Substitutions in an antibody Fv modelled against a YokE-like PH domain

The starting design is an antibody Fv that sits across a strand and the neighbouring helices of its target, a YokE-like PH domain-containing protein from Bacillaceae. All structures and binding outcomes described here are computed predictions, not measurements.

Target sequence: MGQRRDLKELSMYLEEDERIFLYVQSKLDERNGILGVTQNRILFTHKPLMKPAYLDTTSYDSIDYILYTEGTGEGELSIHMNNGDIKYVTSHRLIHLKGVSDIVRMFVNNHQRDLLFRNTFNRKQLLE

Starting design: VH: EVQLVQSGAEVKKPGSSVKVSCKASGYTFSGGAISWVRQAPGQGLEWMGEIHEVLGTVYYAQKFQGRVTITADESTSTAYMELSSLRSEDTAVYYCARNLEGFVLNLEYWGQGTLVTVSS VL: NFMLTQPHSVSESPGKTVTISCTRSSGSIGDMYVQWYQQRPGSAPTTVIYRDSERPSGVPDRFSGSIDSSSNSASLTISGLKTEDEADYYCQSIDLDLFSAVFGGGTKLTVL

Structure prediction before any mutation:
Amino acid sequence: MGQRRDLKELSMYLEEDERIFLYVQSKLDERNGILGVTQNRILFTHKPLMKPAYLDTTSYDSIDYILYTEGTGEGELSIHMNNGDIKYVTSHRLIHLKGVSDIVRMFVNNHQRDLLFRNTFNRKQLLE
Amino acid sequence: EVQLVQSGAEVKKPGSSVKVSCKASGYTFSGGAISWVRQAPGQGLEWMGEIHEVLGTVYYAQKFQGRVTITADESTSTAYMELSSLRSEDTAVYYCARNLEGFVLNLEYWGQGTLVTVSS
Amino acid sequence: NFMLTQPHSVSESPGKTVTISCTRSSGSIGDMYVQWYQQRPGSAPTTVIYRDSERPSGVPDRFSGSIDSSSNSASLTISGLKTEDEADYYCQSIDLDLFSAVFGGGTKLTVL
């Protein structure tokens, strides 16, 4: 029942308006836990029974691009950060990890569109 | 086997409230969510909201905000939907549905439905 | 927010193929996954397609889903029609701005 602890821990880090669209049991850089995808970021947490929780977060504005590949029985999502770092997520839950890849790409694209719209709107306001 | 068993049909007067239950059986604890979807006679499906069983978060459709309350009791594996200030337009079959585990708003298993009739 | 528009009814003979369309009114159909639900008369819905084109376990491979960006639509295709396929079919997607499920109006499939 470590997955239940990880899920409950994940919910404790959510902001008031933040929603989980998708989560998957996975490894982040060889660490077991649960990965959650919200409209703002990727979260990864692991809560051992008798130890402090581990948390990693990745905001969409820090992501350059992502790549998804499948091997036999295991998928890999590589998250390529703007600063050149790469985070590796693997899971045997292929359908779920592919879903993460698809939805993260959409949220990254939407976030970049929102930033572009916001910057364009602000420039128009300043010029008027 | 995963099953969602809902409470029985109800007849209500306008202005009252109804609380429909949805008991899950045939699965162990999981990170699923329970959605509520209604269908007026001869009409299509309308999403009302959902509750995440583990995360405790609840989302409501804008149309029902303020009138619907969705709760869950983990100890009994039962979700509840309460709709207040009932009107004749609220006459419908109310379904609970469990999302595909780990996905939200991807409904996989459906309850049998609960007919709620609102008449004077 | 957006609407999903389906034809009110379609009909076809046993053994043939039918396609039910689901057109998104604003924004791109590809912004979020599309699901398809089957509802026989007097019964609860069941899921026949999720995530655009994937079948739940137990759903025959004669059910398929697809996305057409050029017409901003999703489609459910049922080949080798059987009389048991006679049902209402609903598409559903997700509104990212409202974080809510959006259903199409439904399509009555008649198998004659």

Numbering is sequential along each chain. Binder residues carry the prefix VH or VL, and unprefixed residues belong to the target.

At the centre of the site, CDR-H3 pairs with the target strand through a backbone hydrogen bond between VH V104 and F21, while VH F103 rests against L22, H96 and G99. On one side, CDR-H2 covers L7, K8 and S11, and framework residue VH E74 forms salt bridges with R4 and K8. On the other, the light chain reaches F21 and the helix bearing D102, M106 and F107. Each step modifies the running best, initially this design, and only improvements are carried forward.

Step 1 sets VL F99Y against the running best, and predicted binding is about equivalent. Either ring at this CDR-L3 position lies against R19 and F21, so the added hydroxyl appears to contribute little. The phenylalanine stays.

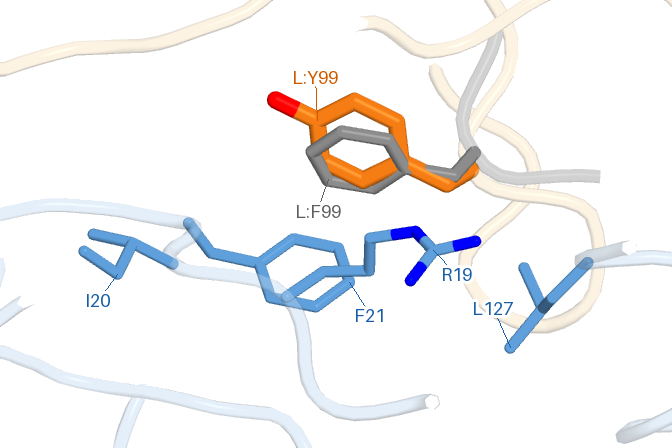
VL F99Y beside R19 and F21, with the old side chain in gray, the new one in orange and target residues in blue. Dashes in these pictures mark polar contacts in a single prediction; a bond that most other predictions lack is treated as absent in the text.

Step 2 tests VH G102M, and the computed verdict is a loss. This CDR-H3 glycine lightly brushes F21, L22, Y23 and H96, whereas the methionine variant cannot be placed reliably. There may be no room for a side chain so near the strand.

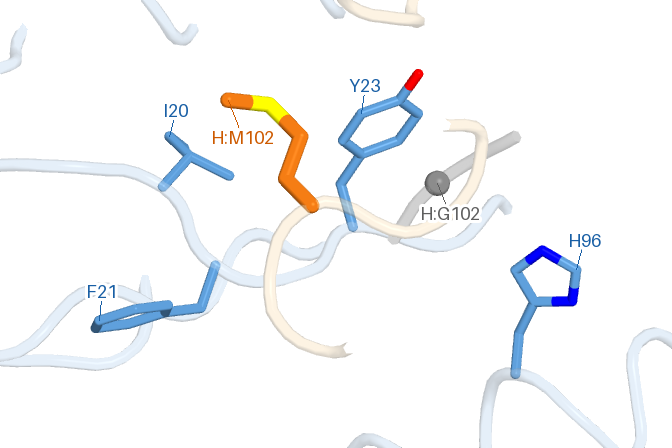
VH G102M overlaid on the earlier pose, near F21, Y23 and H96.

In step 3, the binder with VH H52M is predicted to underperform the running best. The CDR-H2 histidine only grazes Y23, and the variant's binding geometry is uncertain, so the contacts leave the loss unexplained.

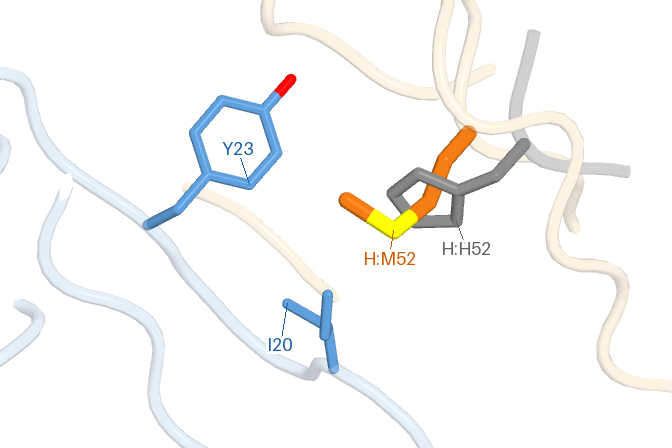
VH H52M beside I20 and Y23.

Introduced together in step 4, VH F29I, VH G102A and VL L96H lower the predicted affinity. Beforehand, VH F29 in CDR-H1 skims R4, VH G102 borders the strand, and VL L96 in CDR-L3 nestles against F21, M106 and F107. No dependable pose emerges afterwards. Crowding at the strand or a polar ring in a hydrophobic patch could be responsible, but their effects cannot be separated.

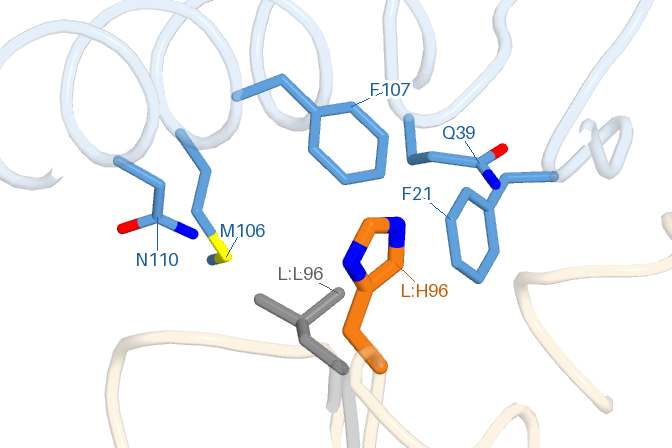
VL L96H overlaid on the earlier pose, near F21, M106 and F107.

VL F99W, applied in step 5, yields what is modelled as a looser binder. Its placement is too doubtful to say whether the packing against R19 and F21 survives. Since tyrosine is tolerated here, the larger indole probably exceeds the available space.

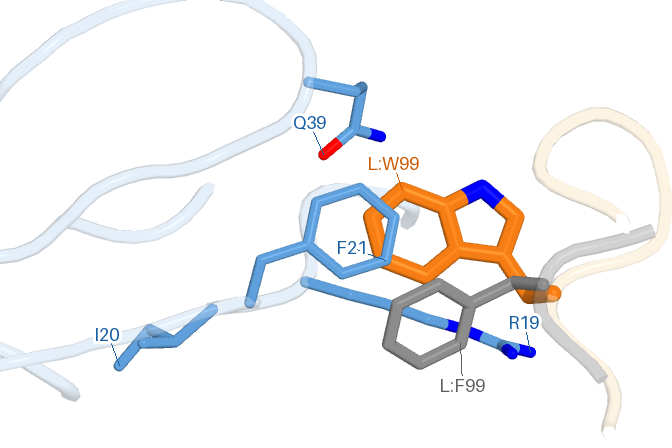
VL F99W beside R19, F21 and Q39.

Step 6 compares VL D31K with the running best, and predicted binding is much the same. The CDR-L1 aspartate has glancing contact with M106 and R113, and the lysine with M106 and N110. Although VH H52 gains a hydrogen bond to Y23 elsewhere, charge seems to matter little at this peripheral position.

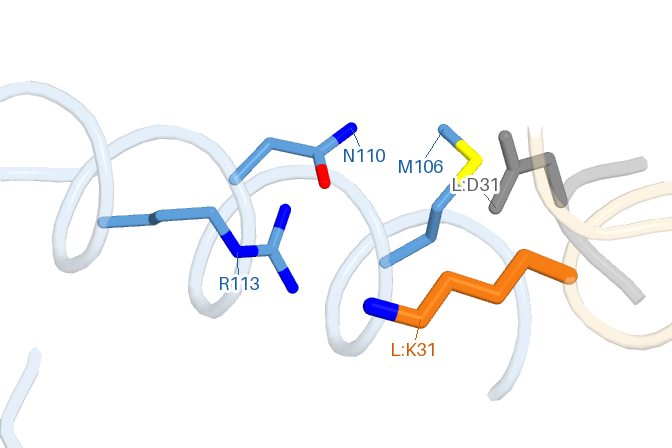
VL D31K near M106, N110 and R113.

Step 7 combines VH G31K, VH L55K and VH F103V, and the computed verdict is neutral. The pose, however, changes. VH K31 lacks the glycine's backbone hydrogen bond to Y23 and merely brushes S11 and L14. VH K55 leaves L7, S11 and I20 for the acidic E16 and D17, forming a salt bridge with E16, and VH V103 meets L7 instead of L22, H96 and G99. This alternative arrangement is not carried forward.

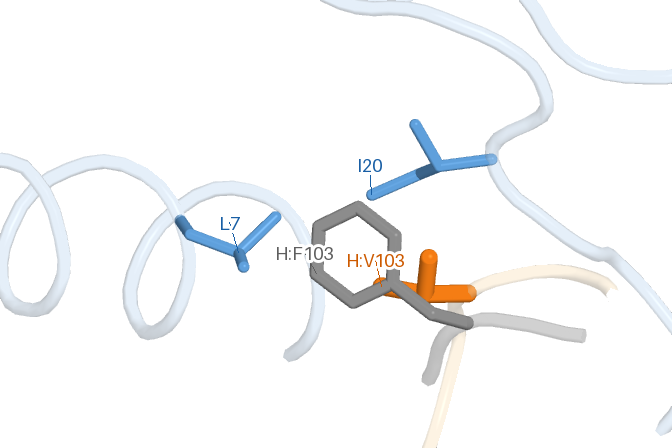
VH F103V near L7 and I20, with the old binder overlaid on the new pose.

In step 8, the binder with VH H52I is expected to roughly match the running best. The faint contact with Y23 disappears, as does the packing of VH V54 on K8 and of VL M32 on M106. These changes do not explain why isoleucine is tolerated where methionine is not. The starting design remains the running best.

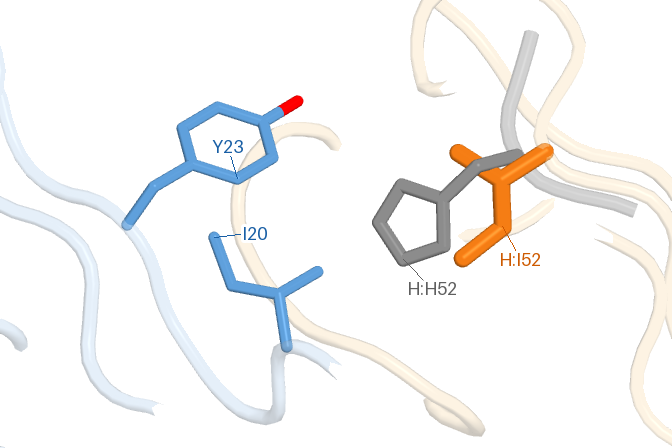
VH H52I beside I20 and Y23.

Introduced in step 9, VH F103Y improves the predicted affinity and is carried forward. The tyrosine keeps L22 and H96 but no longer rests on G99. Elsewhere, VH H52 now packs against Y23 and hydrogen bonds to it, and VH V54 reaches R4, while VL M32 and VL L96 release M106. The benefit may come from this resettling of the interface, since no hydrogen bond to the target is evident for the new hydroxyl.

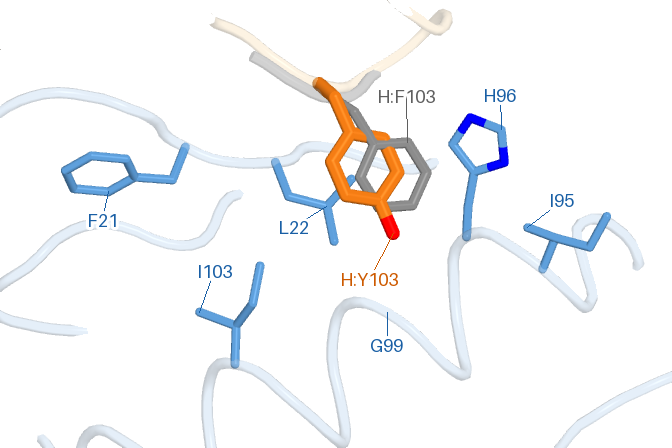
VH F103Y among L22, H96 and G99.

VL L96V, applied in step 10, yields a far tighter binder in the prediction and becomes the running best. Both side chains contact F21 and F107, so the contacts alone do not account for so large a gain. The shorter valine may fit these aromatic rings with less crowding while keeping the patch hydrophobic.

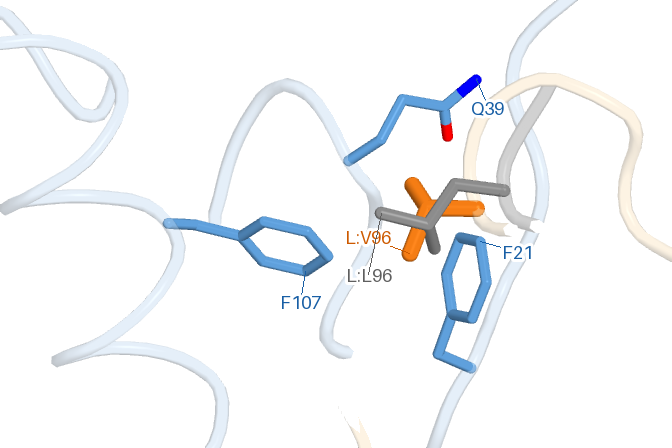
VL L96V beside F21, Q39 and F107.

Step 11 sets VH Y103I against the running best, and predicted binding is weaker. Isoleucine still touches L22 and H96, but VH H52 loses its packing on Y23. VL M32 gains I103, and VL R51 acquires a salt bridge with D102 while approaching the like charge of K98. A flat ring may seat CDR-H3 better than a branched aliphatic side chain.

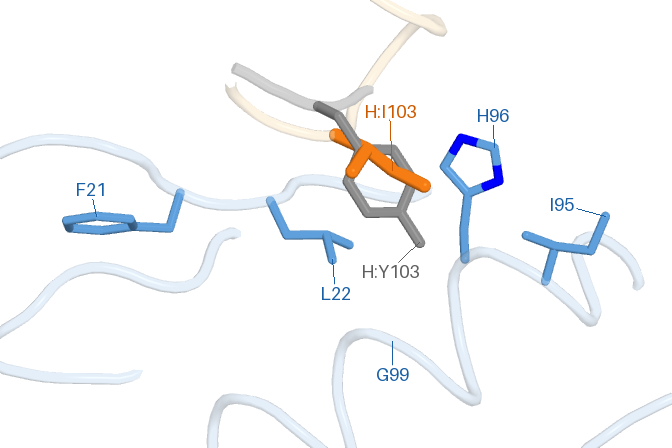
VH Y103I among L22, I95 and H96.

Step 12 tests VH G102F, and the computed verdict is a large loss. In the running best, this glycine forms a backbone hydrogen bond with the backbone of Y23; with phenylalanine, no pose is trustworthy. As with methionine, added bulk probably keeps the loop from approaching the strand.

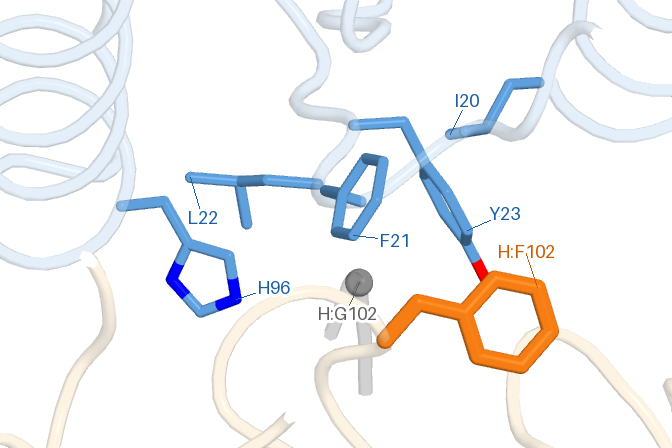
VH G102F overlaid on the earlier pose, near F21, L22 and Y23.

In step 13, the binder with VH G102I, VL R51W and VL V96Y is predicted to fall far short of the running best. The substitutions enlarge the glycine paired with Y23, replace the CDR-L2 arginine lying against I95, and put a ring where valine meets F21 and F107. The resulting complex is poorly defined. Losing the glycine is a plausible cause, although the other changes may contribute.

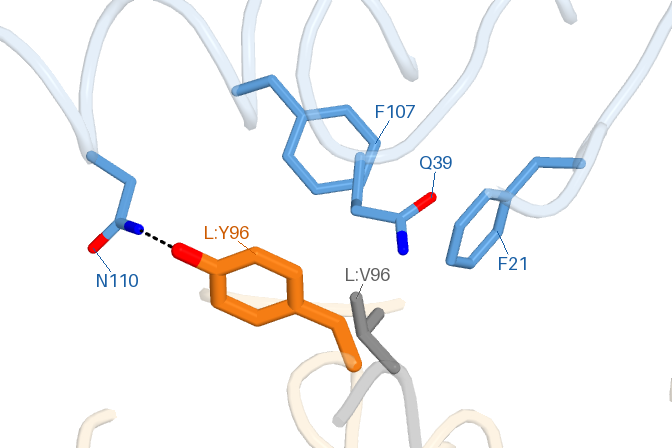
VL V96Y beside F21, F107 and N110.

Introduced together in step 14, VH G31D, VH V54L and VH V104M improve the predicted affinity, and all three are kept. VH D31 retains the backbone hydrogen bond to Y23 and adds a salt bridge with R4. The longer VH L54 reaches K8 as well as R4 and L7, and VH M104 preserves both the backbone pairing and the packing with F21. Charge complementarity and fuller coverage of the helix may both help, but no single substitution can be credited.

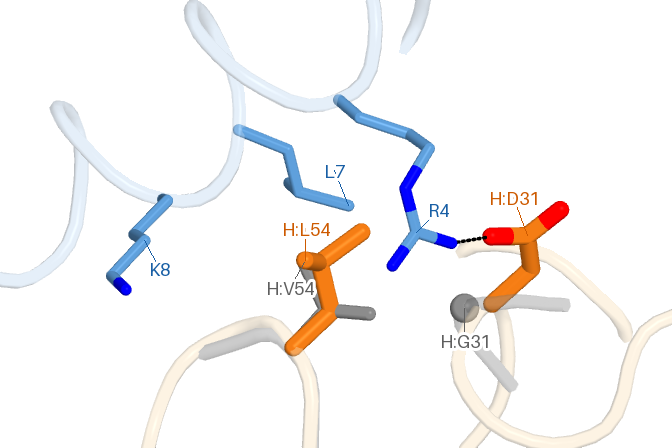
VH V54L and VH G31D beside R4, L7 and K8.

VH Y103L, VH M104R and VL I94W, applied in step 15, yield what is modelled as a far looser binder. VH L103 still meets L22. VH R104 stays against F21 but exchanges the backbone pairing for a hydrogen bond to the backbone of I20, and VL W94 in CDR-L3 loses the isoleucine's contact with F21. The salt bridge from VH E101 to R93 also breaks, while VH L105 gains I103 and VL M32 gains F21. Disruption around F21 is a likely cause, though the substitutions are not tested separately.

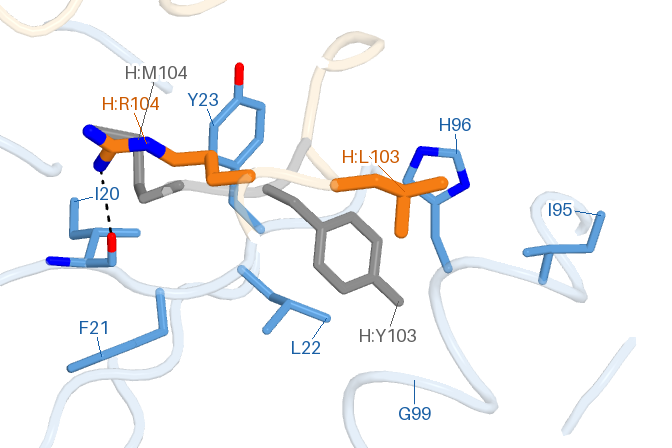
VH Y103L and VH M104R near I20, F21, L22 and H96.

Step 16 compares VH N106I with the running best, and predicted binding is stronger, so the substitution is kept. Neither residue at this CDR-H3 position makes a lasting contact with the target. Any effect is presumably indirect, perhaps through the conformation of the loop.

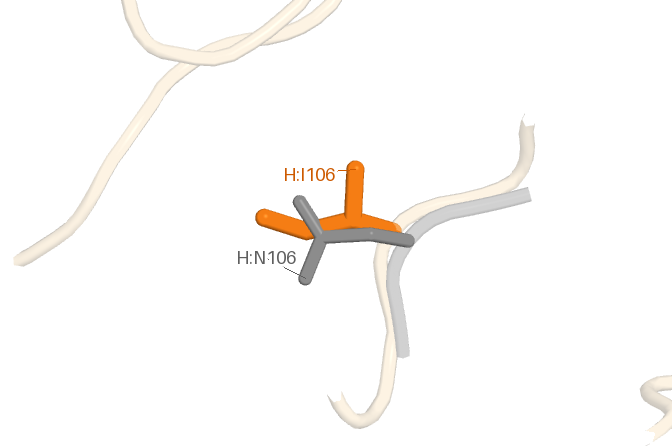
VH N106I, with no target residue close enough to be drawn.

The best design overall carries VH G31D, VH V54L, VH F103Y, VH V104M, VH N106I and VL L96V. It is predicted to bind far better than the start, and its interface is modelled with confidence.

Final design: VH: EVQLVQSGAEVKKPGSSVKVSCKASGYTFSDGAISWVRQAPGQGLEWMGEIHELLGTVYYAQKFQGRVTITADESTSTAYMELSSLRSEDTAVYYCARNLEGYMLILEYWGQGTLVTVSS VL: NFMLTQPHSVSESPGKTVTISCTRSSGSIGDMYVQWYQQRPGSAPTTVIYRDSERPSGVPDRFSGSIDSSSNSASLTISGLKTEDEADYYCQSIDVDLFSAVFGGGTKLTVL

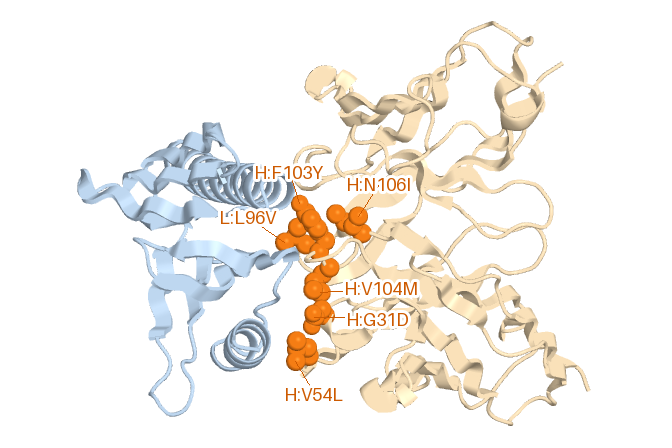
The whole final complex, with the target in pale blue, the binder in pale orange and side chains that differ from the start as orange spheres.

Against this target, the predictions favor a CDR-H3 whose backbone pairs with the strand from F21 to Y23, with glycine at VH 102, tyrosine at VH 103 against L22, and methionine or valine at VH 104 against F21. Isoleucine is preferred to asparagine at VH 106, outside the contact surface. Around F21 they favor hydrophobic side chains of limited size: isoleucine at VL 94, valine at VL 96, and phenylalanine or tyrosine at VL 99. On the flanks, the best design covers the helix bearing L7 with leucines at VH 54 and VH 55, hydrogen bonds to Y23 and D102 through VH H52 and VL Y33 respectively, and offers acidic partners to R4 and R93. The changes to avoid are any side chain at VH 102, tryptophan at VL 99, methionine at VH 52 and isoleucine at VH 103. Bulky or charged replacements around F21 also look unfavorable, although most of that evidence comes from combined substitutions.